The starting design is a nanobody seated against a patch of helices and loops on a thioredoxin family protein from Bacillaceae.

Target sequence: MVKEISQTDISKLQTSSKKSVVFFYTPLCGTCKLASQMLKITDEALGAESIELFECNLNLHPEMAVQWEIESVPCLLFISGGKVREKLYSFRSVDYIFEKLQVFFTVK

Starting nanobody: QVQLVESGGGLVQAGGSLRLSCAASGFTSPIESSAWYRQAPGKEREWVAAILFDESLIKYADSVKGRFTISRDNAKNTVYLQMNSLKPEDTAVYYCYVVAQRIYWGQGTQVTVSA

Predicted starting complex, target first:
């Protein structure tokens, strides 16, 4: 389930050993709406597995832009052990995003 | 051609005040938010203050709360940072930051606070 990121969640991204994925967007971004739809379809397809999948309105969290070096929206950020593992600005297709998430959460 | 033009930096004594301006032009996507960041020598760039275009949310870093005020003038498409009770620790290059689908940075303006 995609959850809007909280301040508590942001703090945990830096220190958590868990794998997390953050979707950066802004409300007026049209391509972000399409990317969000792809992500939600993918999340449903992954099923009930406990995936830490967040969405973040970048306007409300400007500190995240510098901390994680976000250059534009939409952006899908993959974090493990407080480090960026992958950063995607092109969502391509539901199949593409599904594979990225599945690989990230199942393998090293 | 997107432009962010910063002005108002300079040298000031501790306890003094400065007002920074950042005038935005050439945007084709709606500006959604603006912010100020700063970078002191040898340090990481850090967030200072942010404001939504509609002013419904204004945020400050703890280190500047009560001393700095961010504001905007929509008619001039300009964001301001009023800096009062300045300390030597506030010495840094101050950068304007704008979100309009892409993130845009100004070139920076130097603020130097002497003892």

Numbering runs sequentially along each chain. All structures and outcomes here are inferred by computational prediction, not measured.

The nanobody's CDR1 loop meets target Thr26, Leu28 and Asn59. CDR2 and framework residues Tyr37, Trp47 and Trp105 cover the target's helical stretch from Asn59 to Val66, while CDR3 pairs backbone to backbone with target Glu71 and Val73. Every mutation is made in the nanobody and judged against the parent sequence, the best design so far.

Problem: What happens with lysine in place of Ser33 in CDR1 and serine in place of Gln101 in CDR3?

Solution: The calculation strongly disfavors this design and finds no reliable pose. In the parent, Ser33 hydrogen-bonds to target Asn59, and Gln101 pairs with target Val73 through its backbone. Lysine may be too long for the serine's niche, but neither mutation is isolated.

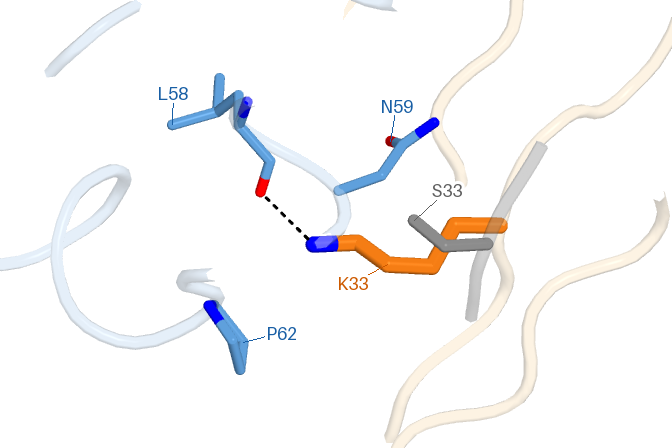
Lysine in place of Ser33 near target Leu58, Asn59 and Pro62, with the old side chain gray, the new one orange and the target blue. Only one of the repeated predictions is pictured each time, with dashes for its possible hydrogen bonds; the text follows the consensus of the predictions, so the two can differ.

Problem: How does phenylalanine in place of Gln101 fare alone?

Solution: It scores below the parent. The backbone bond to target Val73 survives, but the ring finds no steady packing. Across the interface, nanobody Leu52 loses target Leu60, and nanobody Lys59 loses its salt bridge to target Glu63, suggesting a small shift in pose.

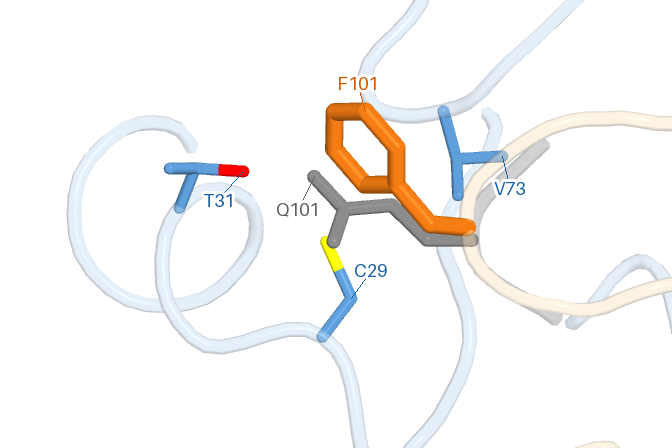
Phenylalanine in place of Gln101 near target Cys29, Thr31 and Val73.

Problem: What about tyrosine in place of Leu57 and arginine in place of Lys59, both in CDR2?

Solution: The pair is predicted to boost binding and becomes the parent sequence. Leu57 only grazes target Leu60, whereas tyrosine packs against it. Arginine keeps lysine's hydrogen bond to that residue's backbone and its salt bridge to target Glu63. Better coverage of a hydrophobic side chain is a plausible reason, though either mutation may contribute.

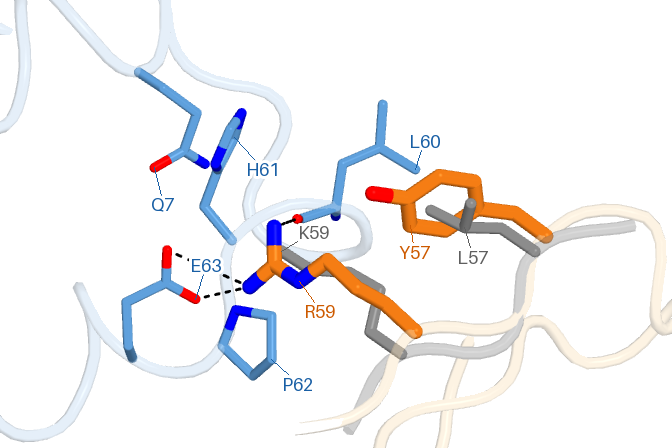
Tyrosine in place of Leu57 and arginine in place of Lys59 near target Leu60 and Glu63.

Problem: What follows from glycine in place of Glu55 in CDR2, with phenylalanine in place of Gln101?

Solution: This design is disfavored. Position 55 makes no lasting target contact either way. Phe101 keeps the backbone bond and packs on target Cys29, and nanobody Ala35 gains target Pro62, so the contacts do not explain the decline.

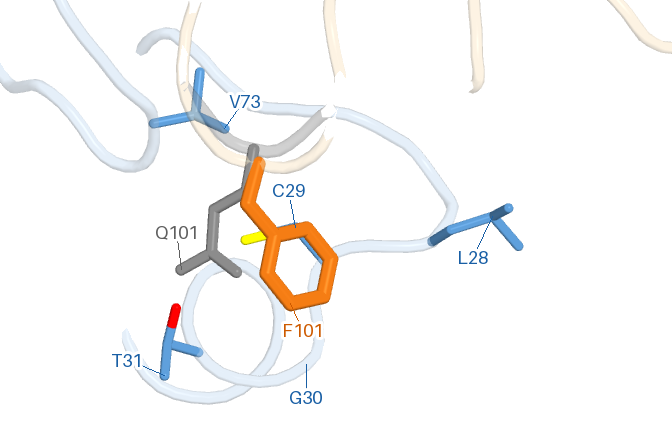
Phenylalanine in place of Gln101 near target Leu28, Cys29 and Val73.

Problem: Suppose we put lysine in place of Arg59 and glycine in place of Gln101?

Solution: Predicted binding diminishes. Lysine keeps the salt bridge to target Glu63 but loses the hydrogen bond to target Leu60. Glycine only brushes target Ser72 and Val73, perhaps because its flexibility loosens the backbone pairing. Nanobody Leu52 and Tyr97 also let go of target Leu60 and Pro62, respectively.

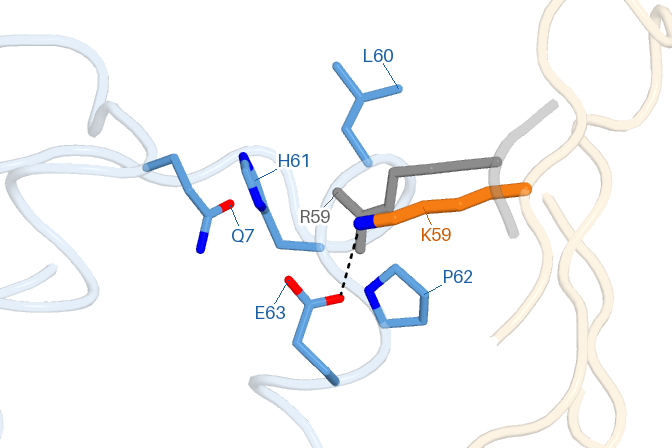
Lysine in place of Arg59 near target Leu60 and Glu63.

Problem: How do isoleucine in place of Ser33 and lysine in place of Tyr97 in CDR3 compare?

Solution: They score far below the parent, without a dependable pose. Isoleucine lacks the hydroxyl that serine offers target Asn59, and lysine puts a charge where tyrosine covers nonpolar target Pro62 and Ala65. Either could be responsible.

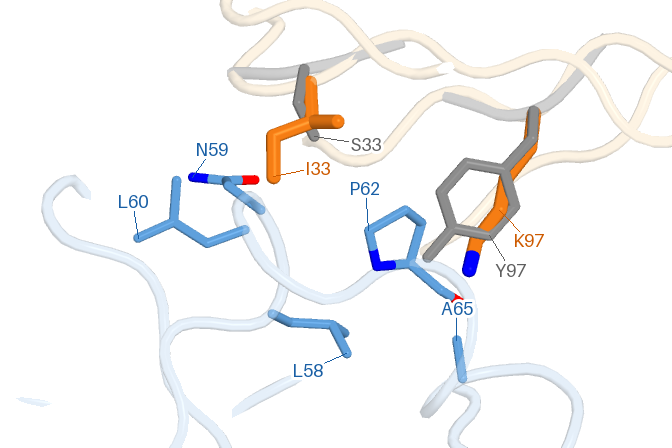
Isoleucine in place of Ser33 and lysine in place of Tyr97, laid onto the earlier design's pose near target Asn59, Pro62 and Ala65.

Problem: What do phenylalanine in place of Leu52 and histidine in place of Arg59 do to CDR2?

Solution: The design is heavily disfavored, and its placement is uncertain. Leu52 fits against target Asn59 and Leu60, where a rigid ring might crowd. Histidine, shorter than arginine and mostly neutral, is a poorer partner for target Glu63. Their effects cannot be separated.

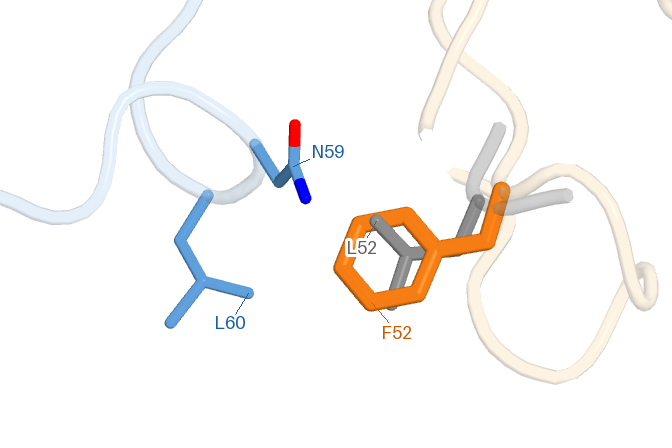
Phenylalanine in place of Leu52 near target Asn59 and Leu60.

Problem: What if methionine goes in place of Leu52 and leucine in place of Tyr97?

Solution: Binding is predicted to diminish sharply. Methionine keeps target Asn59 but loses Leu60, and Leu97 no longer reaches target Pro62 or Ala65. Nanobody Tyr37 also stops packing on that proline, though nanobody Ile103 gains target Ile70. Shape seems to matter here as well as hydrophobicity.

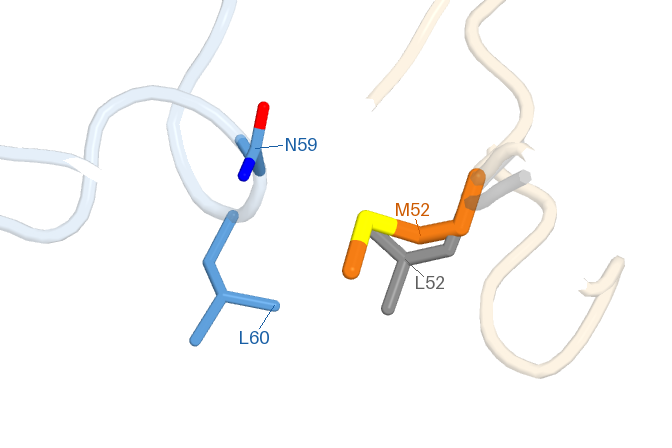
Methionine in place of Leu52 near target Asn59 and Leu60.

Problem: How does CDR3 respond to leucine in place of Val99 and phenylalanine in place of Gln101?

Solution: The calculation favors this design, and both mutations carry forward. Valine hardly reaches target Thr26 and Asn59; the longer leucine packs on both and on target Leu58. Phe101 covers target Leu28 and Cys29 while keeping its backbone bond. Nanobody Tyr37 and Ile103 give up packing on target Pro62 and Leu58, respectively. Since Phe101 is disfavored in earlier designs, Leu99 may supply the gain or help seat the ring.

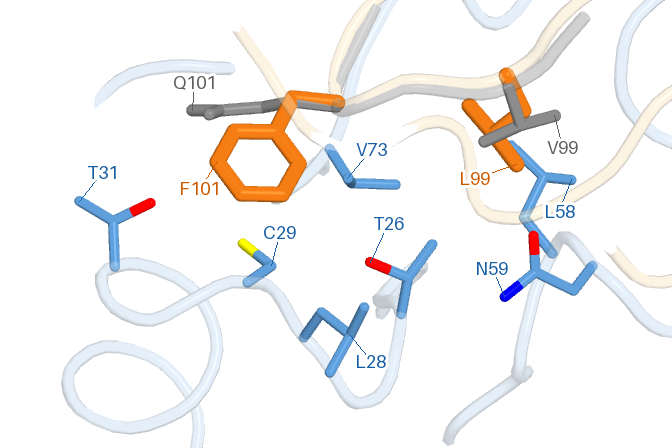
Leucine in place of Val99 and phenylalanine in place of Gln101 near target Thr26, Leu28, Cys29, Leu58 and Asn59.

Problem: What comes of glutamine in place of Leu52 and tryptophan in place of Phe101?

Solution: The result falls far below the parent. Glutamine still packs on target Asn59 and Leu60, but brings a polar amide to a partly greasy surface. Tryptophan retains target Cys29 and the backbone bond while losing target Leu28. Both may carry a cost.

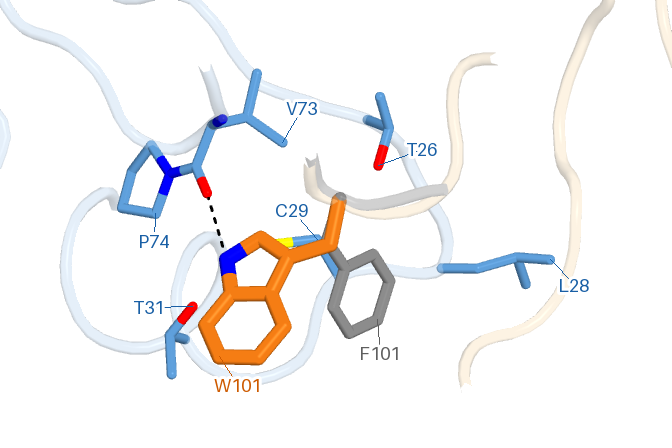
Tryptophan in place of Phe101 near target Leu28, Cys29 and Val73.

Problem: And leucine in place of Tyr57, with tyrosine in place of Arg102 in CDR3?

Solution: This pair is strongly disfavored. Leu57 again only skims target Leu60, while Tyr102 packs on target Ser72 as arginine does. Lost packing at 57 and lost positive charge near target Glu71 are possible causes, neither one established.

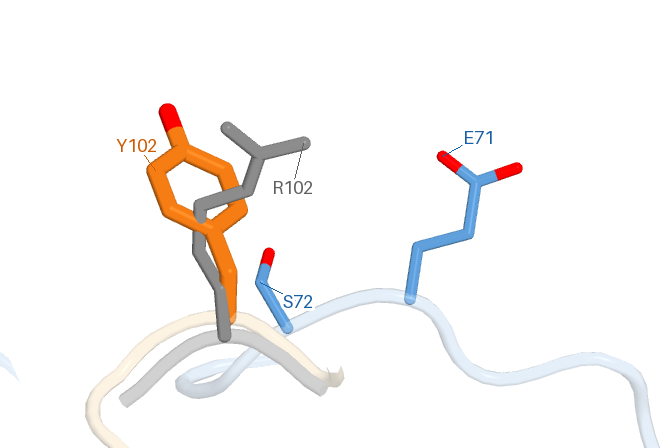
Tyrosine in place of Arg102 near target Glu71 and Ser72.

Problem: What is the effect of valine in place of Ala50 and tyrosine in place of Arg59, both in CDR2?

Solution: The design scores about level with the parent, which stays. Valine packs on target Pro62 as alanine does, but tyrosine loses both polar links to target Leu60 and Glu63. Those links appear dispensable here, unless the larger valine compensates.

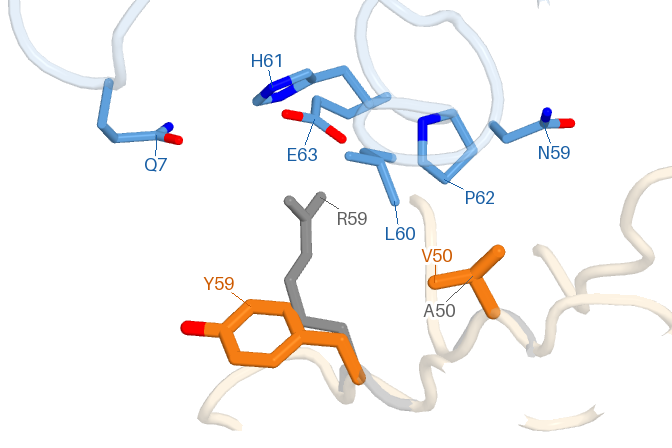
Valine in place of Ala50 and tyrosine in place of Arg59 near target Leu60, Pro62 and Glu63.

Problem: How about valine in place of Pro30 in CDR1 and leucine in place of Phe101?

Solution: Predicted binding is essentially unchanged, and the parent is retained. Both positions loosen their hold on target Leu28, while Leu101 keeps target Cys29 and the bond to Val73. Full coverage of that target leucine seems optional.

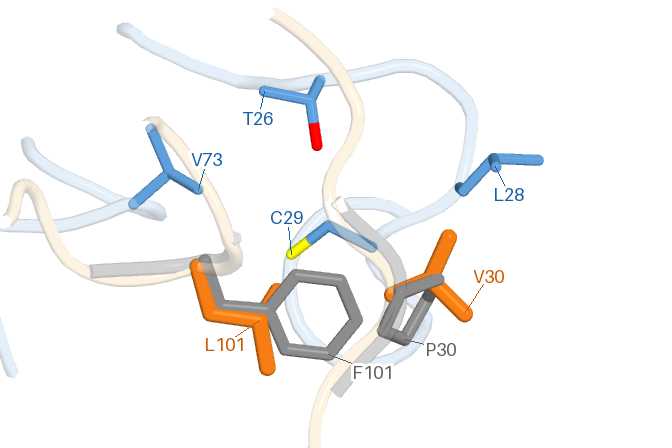
Valine in place of Pro30 and leucine in place of Phe101 near target Leu28, Cys29 and Val73.

Problem: What does asparagine in place of Ser29 in CDR1 do?

Solution: It scores above the parent and takes over that role. Neither side chain steadily touches the target, and nanobody Glu32 even loses a hydrogen bond to target Asn59. The contacts leave the gain unexplained; an effect on loop shape is one possibility.

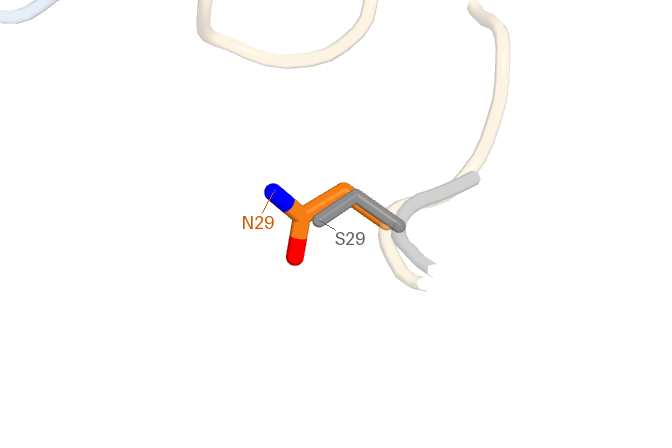
Asparagine in place of Ser29, with no target residue close enough to draw.

Problem: What happens with leucine alone in place of Ser33?

Solution: The calculation disfavors it by a wide margin. Leucine packs on target Asn59 but cannot hydrogen-bond to it. Nanobody Glu32 regains that partner and nanobody Phe53 reaches target Leu28, yet nanobody Pro30, Leu52 and Tyr97 lose target Leu28, Leu60 and Pro62, respectively. Extra bulk probably displaces the interface, consistent with the lysine and isoleucine designs.

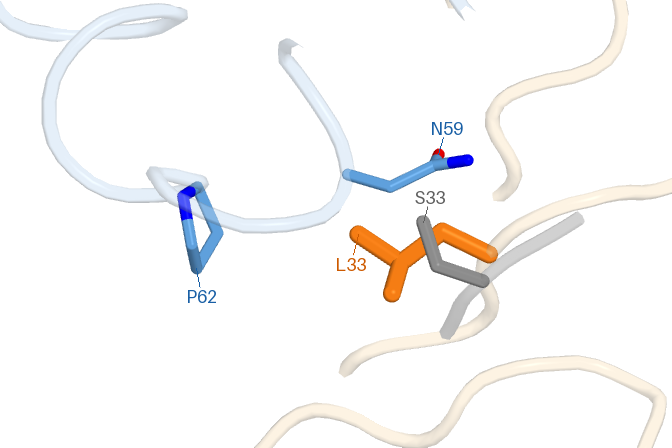
Leucine in place of Ser33 near target Asn59 and Pro62.

Problem: How does tryptophan in place of Phe101 do by itself?

Solution: It is predicted to diminish binding. Contacts with target Cys29 and Val73 persist, while packing on Leu28 disappears. The leucine design loses that packing too without an overall penalty, so tryptophan's bulk is the likelier cause.

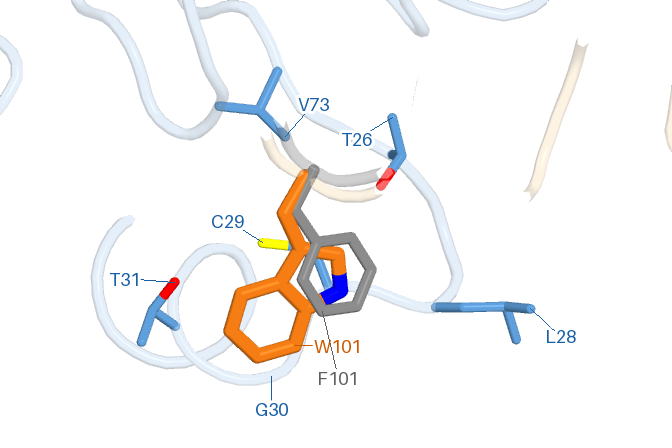
Tryptophan in place of Phe101 near target Leu28, Cys29 and Val73.

The best design carries Asn29, Tyr57, Arg59, Leu99 and Phe101. It scores far above the start, with a confidently predicted interface.

Final nanobody: QVQLVESGGGLVQAGGSLRLSCAASGFTNPIESSAWYRQAPGKEREWVAAILFDESYIRYADSVKGRFTISRDNAKNTVYLQMNSLKPEDTAVYYCYVLAFRIYWGQGTQVTVSA

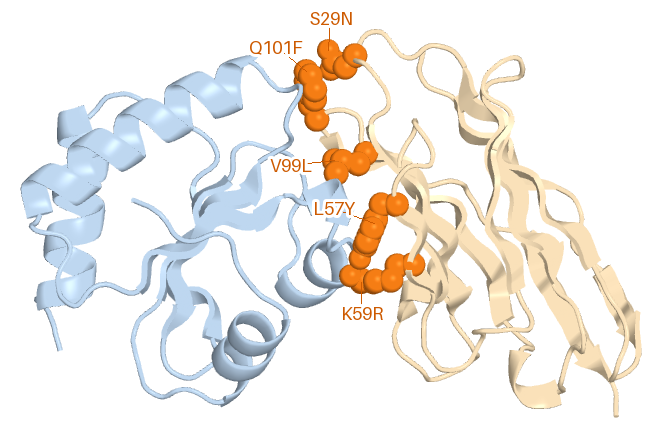
The final complex, target pale blue and nanobody pale orange, with side chains that differ from the start as orange spheres.

The predictions favor a small polar serine at nanobody position 33 against target Asn59, leucine at 52 and tyrosine at 57 around target Leu60, and tyrosine at 97 over target Pro62 and Ala65, beside the framework aromatics. In CDR3 they favor leucine at 99 reaching target Thr26, Leu58 and Asn59, together with a moderately sized hydrophobic residue at 101 on target Cys29, and intact backbone pairing with target Glu71 and Val73. Arginine at 59 suits target Glu63 but appears replaceable, and asparagine at 29 is favored without direct contact.

They argue most clearly against bulk at 33 and tryptophan at 101. Replacing Leu52, Tyr57, Tyr97 or Arg102, or putting glycine at 101, also looks risky, though that evidence comes only from paired mutations.